The starting design is an 89-residue minibinder that rests mainly by its first two helices against a PadR family transcriptional regulator from Actinoplanes. Every structure and outcome described here comes from computation, not measurement.

Target sequence, possibly one domain of the protein: MLCVDTTQLLKGVLDLAVLAALRDEDGYGYDILRRLRAAGLQDVGDASVYGTLRRLFTGGFLNTYVVPSDEGPHRKYYALNAAGRAELDRNGKTWREFASTMNDLLGDRGIV

Starting design: SIEDMIRELLKSSDYTKEMVSDMLYDIIFELKKEGVSKETIEEFKKLIVKFMEEYGIDDDDDEEVSETIKRAFKELLRKFIEILEAENQ

Here is the predicted structure of the unmutated complex.
């Protein structure tokens, strides 16, 4: 396969997808996974989503907060911060331009 | 379902201590939402506390887990599946 590192492509796509899943609502790890699968990303693994959330948090794109529970462990929620929203906007634009270019090259046949 | 989530976690191999902590506590929350019995939830909580204490796992530690901890985590997940399957009987 010529000049394609599918691992790097998948990693970049998952980062953008998680940022997008947090755009309108904060969420915890499993909640984010459910949003991604409902949007059509059926093959996304559980550990990949938790790892992506940690990476984005460490990178400064997410805030976390804890919701106290009277009878159980606290629940950690993730939220986009200002940097995360800027990253979503920038990478979203880049993705749309890339996807448009690829669709033009493919001729749009076979894309449903 | 939370049982499906647990089965998917068994297939993964890359964890930090923080991820393990987050996953275990998300499992408890989802079990409560799915209406799993209080007795079963308390059993899981006891198993989680024992596991976290035995292996020194804190919820803000991004250190990658050793192979020993990884194996123990997967054994804990398998036990969760066994208990959930028995509850469905």
């Amino acid at each position: 396969m010529l000049c394609v590192d599918t691992t790097q492509l998948l990693k970049g796509v998952l980062d953008l997808a998680v940022l997008a899943a947090l755009r309108d609502e904060d969420g915890y790890g499993y909640d984010i996974l459910r949003r991604l699968r409902a949007a059509g990303l059926q093959d996304v693994g559980d550990a990949s989503v938790y790892g992506t959330l940690r990476r984005l948090f460490t990178g400064g794109f997410l805030n976390t907060y804890v919701v106290p529970s009277d009878e159980g462990p606290h629940r950690k929620y993730y939220a986009l911060n200002a940097a995360g929203r800027a990253e979503l906007d920038r990478n979203g634009k880049t993705w749309r331009e890339f996807a448009s270019t690829m669709n033009d090259l493919l001729g749009d046949r076979g894309i449903v | 379902s939370i049982e499906d989530m647990i089965r998917e976690l068994l297939k993964s191999s890359d964890y930090t201590k923080e991820m393990v902590s987050d996953m275990l506590y998300d499992i408890i929350f989802e079990l409560k939402k799915e209406g799993v019995s209080k007795e079963t939830i308390e059993e899981f909580k006891k198993l989680i506390v024992k596991f976290m204490e035995e292996y020194g796992i804190d919820d803000d530690d991004d250190e990658e887990v050793s192979e020993t901890i990884k194996r123990a985590f997967k054994e804990l997940l398998r036990k969760f599946i066994e208990i959930l399957e028995a509850e469905n009987q």

From helix 1, binder Met5 lies against target Tyr30 and Tyr50. From helix 2, binder Met19, Asp22, Met23 and Asp26 gather around the same Tyr50, while binder Phe29 meets target Tyr28 and Arg75. Salt bridges join binder Glu18 and Asp22 to target Lys76, and binder Glu30 to target Arg34.

All replacements are in the binder. Each mutant is compared with the parent sequence, meaning the best design so far, and takes its place only by ranking higher.

What happens with Asp22 to Ala, Tyr25 to Gln and Phe29 to Trp?

Prediction: The mutant ranks lower and cannot be placed reliably on the target. In the parent sequence, Asp22 pairs with target Lys76, Tyr25 leans on target Pro73, and Phe29 meets target Tyr28 and Arg75. The lost charge, the lost ring or the added bulk could each be responsible.

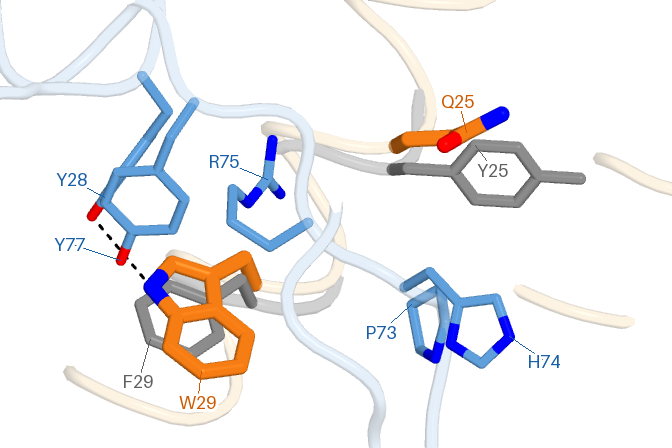
Phe29 to Trp and Tyr25 to Gln near target Tyr28, Pro73 and Arg75, with old side chains gray, new ones orange and target residues blue. Throughout, dashed lines are the polar contacts of just the one model drawn; the text counts only contacts that most of the models share.

How do Glu18 to Lys, Met23 to Tyr and Tyr25 to Gln fare together?

Prediction: They rank lower, with no dependable pose. Lys18 reverses a charge that paired with target Lys76, and Tyr23 puts a rigid ring where methionine fitted against target Ala47 and Tyr50. Gln25 again removes the ring beside target Pro73. These effects cannot be separated.

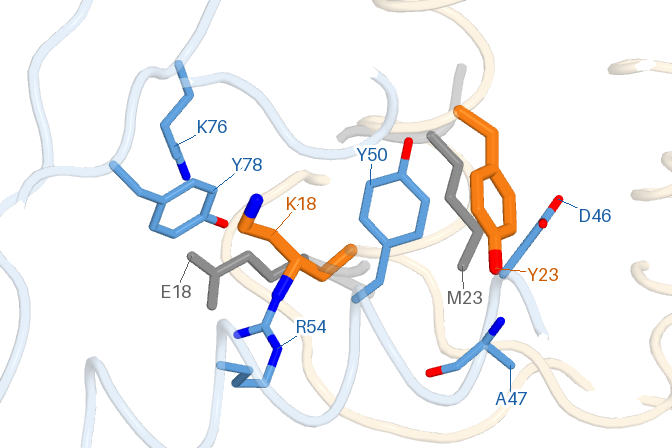
Met23 to Tyr and Glu18 to Lys, with target Ala47, Tyr50, Arg54 and Lys76.

What does Met19 to Trp do?

Prediction: This mutant ranks lower. Met19 nestles against Tyr50 and Gly51 on a target helix, where glycine allows a close approach. The broad indole may not fit there as a flexible chain does, though the mutant's pose is too uncertain to show a clash.

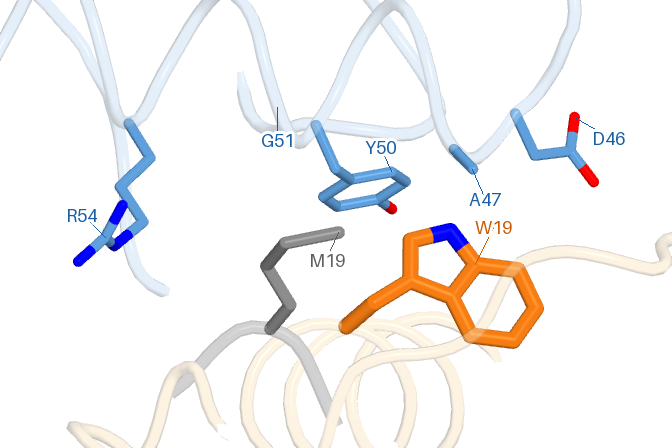
Met19 to Trp beside target Ala47, Tyr50, Gly51 and Arg54.

What follows from Ile28 to Leu?

Prediction: It ranks higher, and Leu28 joins the parent sequence. Isoleucine on helix 2 only grazes target Pro73, whereas leucine settles against it. Moving the branch farther from the backbone probably helps it meet that nonpolar ring. Elsewhere, binder Ile2 gains contact with target Tyr30, and binder Glu18 gains a salt bridge to target Arg54.

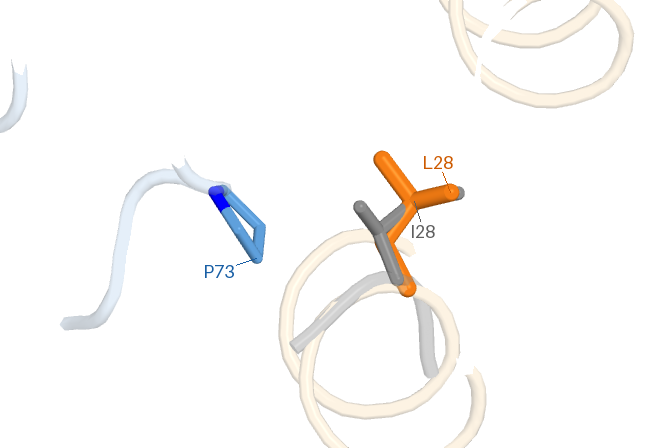
Ile28 to Leu next to target Pro73.

How does Met5 to Phe compare?

Prediction: The mutant ranks higher and becomes the parent sequence. Met5 on helix 1 touches target Tyr30, Asp46 and Tyr50. Phenylalanine keeps those neighbors and also reaches target Leu33, suggesting that its ring fills this largely aromatic and nonpolar patch more completely.

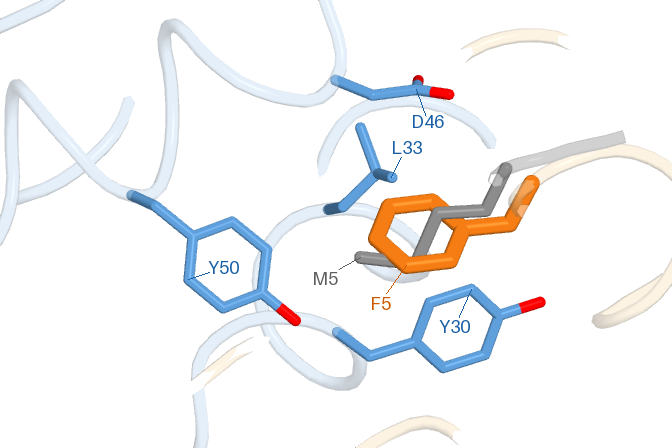
Met5 to Phe among target Tyr30, Leu33, Asp46 and Tyr50.

What about Phe5 to Tyr, Glu8 to Gln and Lys45 to Glu?

Prediction: The combination ranks far lower, and its placement is uncertain. Tyr5 adds a hydroxyl to the ring beside target Leu33, where burying it could be costly. Glu45 on helix 3 cannot donate the hydrogen bond that lysine gave to the backbone of target Glu71, and may repel that acid. Glu8 only brushed target Asp46, but its replacement cannot be ruled out as a cause.

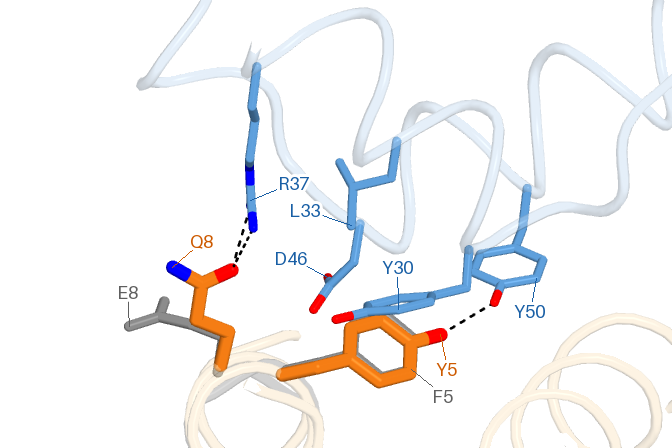
Phe5 to Tyr and Glu8 to Gln, with target Tyr30, Leu33, Arg37, Asp46 and Tyr50.

Where do Ile2 to Tyr, Asp22 to Glu and Lys32 to Leu leave the design?

Prediction: It ranks far lower. Tyr2 scarcely reaches target Tyr30, on which isoleucine rested. The longer Glu22 hydrogen bonds to target Tyr78 but gives up the salt bridge to target Lys76, and Leu32 loses the one to target Glu71. Any of these losses may matter. Note that keeping the charge at position 22 does not guarantee keeping the partner.

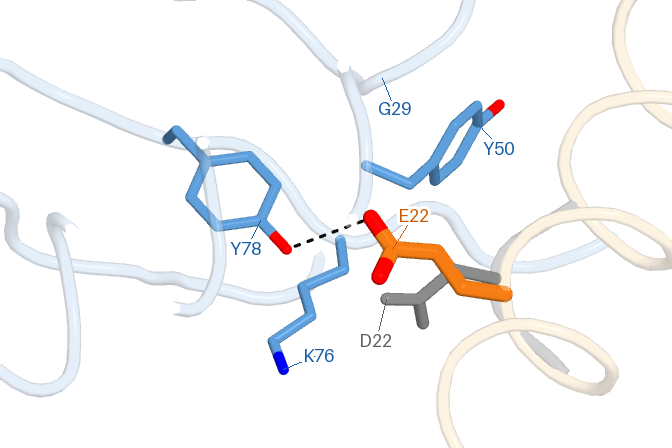
Asp22 to Glu near target Tyr50, Lys76 and Tyr78.

What is the effect of Tyr15 to Leu, Asp22 to Asn and Phe29 to Gln?

Prediction: Together they rank far lower. Neutral Asn22 stays against target Tyr50 and hydrogen bonds to target Tyr78, but cannot form the salt bridge to target Lys76. Gln29 keeps contact with target Arg75 while losing target Tyr28, and Leu15, in a loop, loses a faint contact with target Ala47. The missing charge and aromatic contact are plausible causes, neither tested alone.

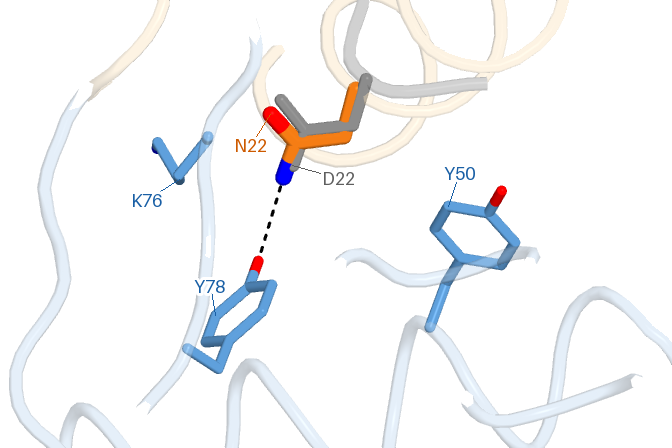
Asp22 to Asn near target Tyr50, Lys76 and Tyr78.

How does a mutant with Ile2 to Ala, Phe29 to Asn and Lys45 to Met do?

Prediction: It ranks far lower, and no trustworthy pose emerges. Alanine offers target Tyr30 less nonpolar surface, asparagine lacks the ring that met target Tyr28 and Arg75, and methionine cannot donate a hydrogen bond to the backbone of target Glu71. The share of each is unknown.

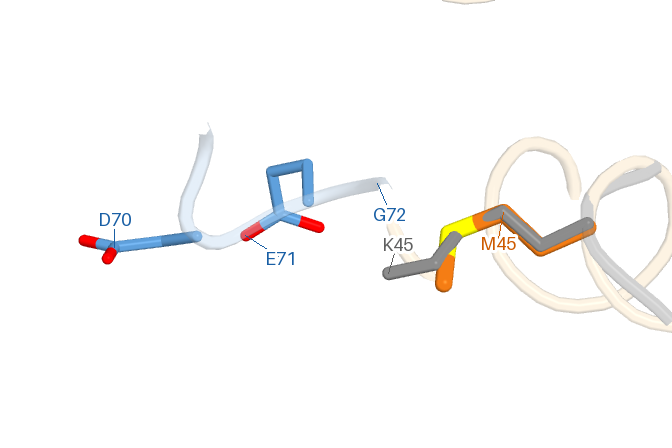
Lys45 to Met, overlaid on the parent sequence's pose, near target Asp70, Glu71 and Gly72.

What happens with Ile2 to Lys alone?

Prediction: This single replacement ranks far lower. Isoleucine lay against target Tyr30, while lysine finds no lasting partner. Binder Phe5 also loses target Tyr50, and binder Asp26 no longer presses against target Tyr30. Binder Glu8 gains a salt bridge to target Arg37 but approaches the like charge of target Asp46. The pattern suggests that a nonpolar residue at position 2 helps seat helix 1.

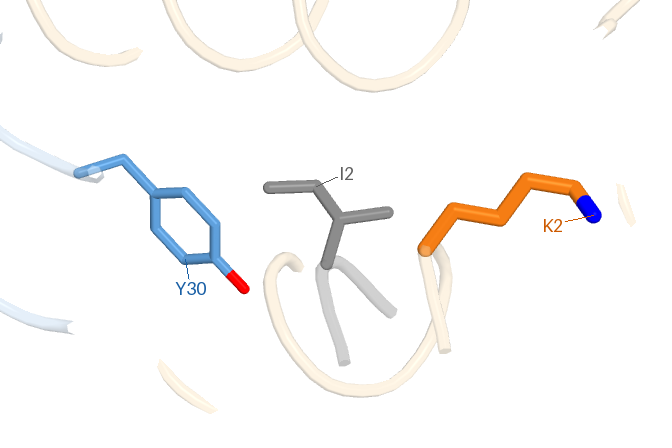
Ile2 to Lys beside target Tyr30.

What comes of Glu18 to Val, Phe29 to Tyr and Lys32 to Gln?

Prediction: The mutant ranks higher, and all three replacements enter the parent sequence. Val18 stays against target Arg54 without the former salt bridges to it and to target Lys76. Tyr29 keeps the ring contacts and adds a hydrogen bond to target Arg75. Gln32 loses the salt bridge to target Glu71 and only skims that loop. The contacts do not readily explain the gain, but those salt bridges appear dispensable in this combination.

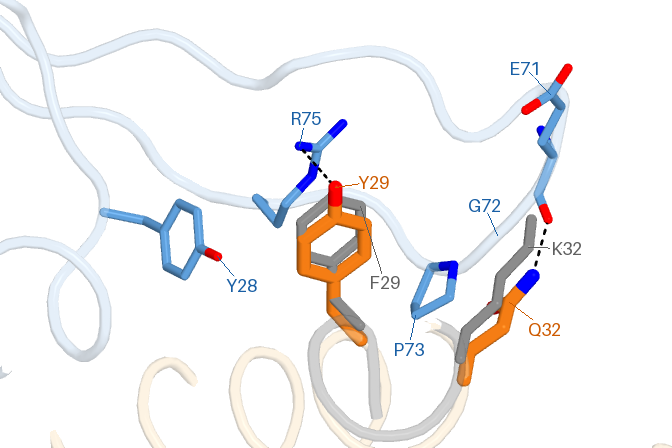
Phe29 to Tyr and Lys32 to Gln, with target Tyr28, Glu71, Pro73 and Arg75.

What does the reversal Tyr29 to Phe do?

Prediction: The ranking is about unchanged, so Tyr29 stays. Phenylalanine loses the hydrogen bond to target Arg75 but still lies against it and target Tyr28. The hydroxyl seems to add little, which points to Val18, Gln32 or both as the source of the preceding gain.

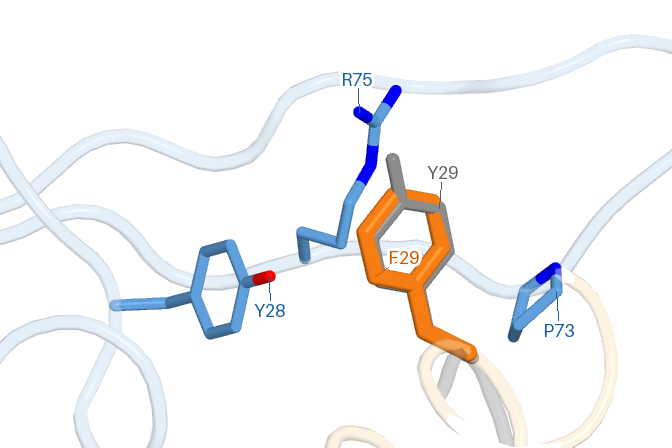
Tyr29 to Phe near target Tyr28, Pro73 and Arg75.

How does Asp59 to Glu fare?

Prediction: It ranks roughly level with the parent sequence, which keeps Asp59. Either residue in this binder loop makes a backbone hydrogen bond to target Lys76, so side-chain length probably matters little.

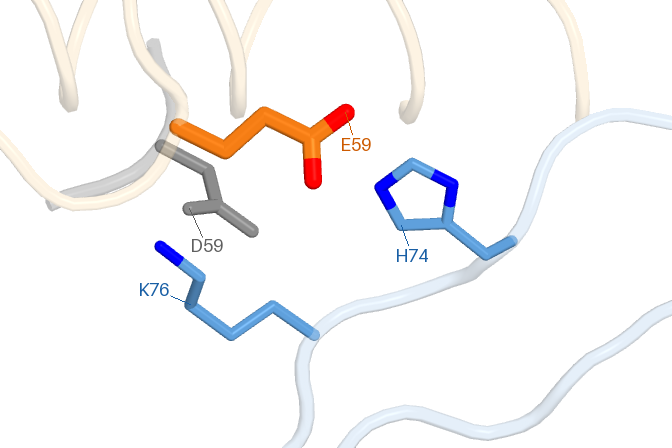
Asp59 to Glu near target His74 and Lys76.

What about Met23 to Ile?

Prediction: The two designs rank about the same, and Met23 remains. Both side chains lean on target Tyr50, which seems to accept either a straight or a branched nonpolar neighbor here.

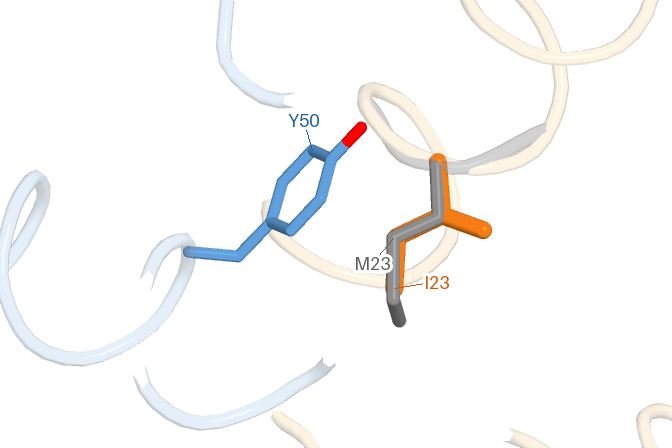
Met23 to Ile beside target Tyr50.

What follows from Glu30 to Gln?

Prediction: The mutant ranks far lower. Binder Glu30 hydrogen bonds to target Tyr28, rests on target Tyr30 and forms a salt bridge with target Arg34. Glutamine keeps only the contact with target Tyr30. Because the two side chains are nearly the same size, the carboxylate is probably what counts.

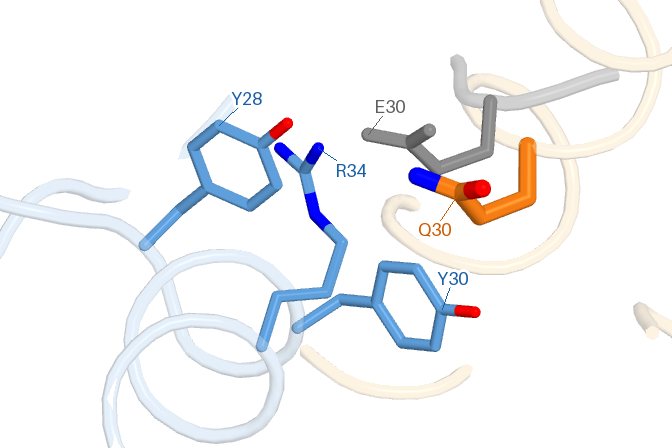
Glu30 to Gln with target Tyr28, Tyr30 and Arg34.

How does Glu30 to Trp compare?

Prediction: Tryptophan ranks far lower than the parent sequence's glutamate. Its ring touches target Tyr28, Tyr30 and Arg34, and binder Lys33 no longer sits near the like charge of that arginine. However, the hydrogen bond and salt bridge are gone, and broader contact apparently cannot make up for them.

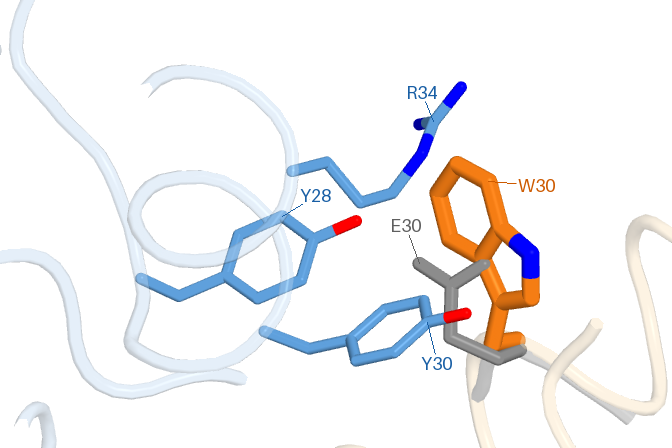
Glu30 to Trp with target Tyr28, Tyr30 and Arg34.

What is the effect of Glu30 to Phe?

Prediction: It ranks far lower, with no reliable placement. Phenylalanine has neither a charge for target Arg34 nor a hydrogen-bonding group for target Tyr28, which fits the inference that this site favors a carboxylate. Glu30 stays.

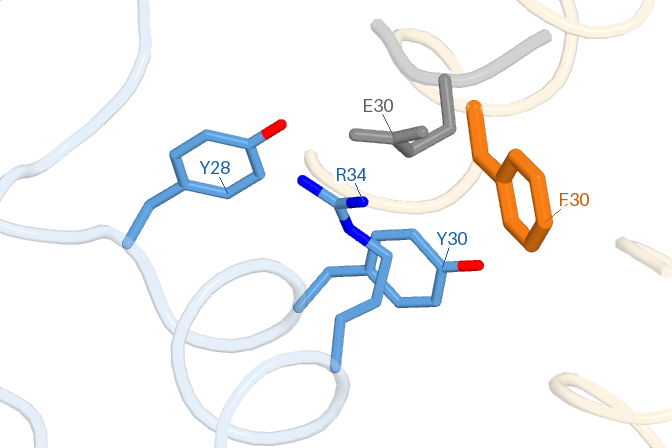
Glu30 to Phe with target Tyr28, Tyr30 and Arg34.

The best design carries Met5 to Phe, Glu18 to Val, Ile28 to Leu, Phe29 to Tyr and Lys32 to Gln. It ranks far higher than the starting design, and its interface is predicted with confidence.

Final sequence: SIEDFIRELLKSSDYTKVMVSDMLYDILYELQKEGVSKETIEEFKKLIVKFMEEYGIDDDDDEEVSETIKRAFKELLRKFIEILEAENQ

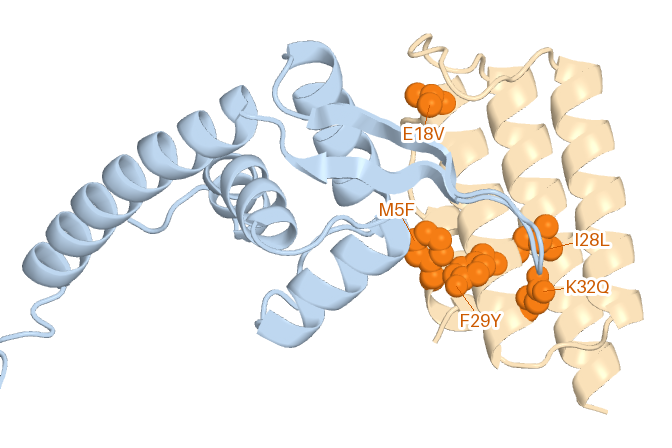
The final complex, with the target pale blue, the binder pale orange and side chains that differ from the start as orange spheres.

For this target, the predictions favor nonpolar cover over its Tyr30 and Tyr50. The binder supplies this with isoleucine at position 2, phenylalanine at 5, methionine at 19, and methionine or isoleucine at 23. Farther along helix 2, leucine at 28 suits target Pro73, and either phenylalanine or tyrosine at 29 suits target Tyr28 and Arg75.

They also favor precisely placed acids. The clearest is binder Glu30, facing target Tyr28 and Arg34. Binder Asp22 pairs with target Lys76, and every mutant that replaces it ranks lower, though always alongside other replacements. Binder Asp26 hydrogen bonds to target Tyr50 and the backbone of target Gly29 and Tyr30, but its importance is inferred from the modelled structure alone. Not every salt bridge needs keeping, since uncharged valine and glutamine serve at binder positions 18 and 32.

The replacements that the predictions most directly advise against are lysine at binder position 2, tryptophan at 19, and an amide or aromatic ring in place of the glutamate at 30.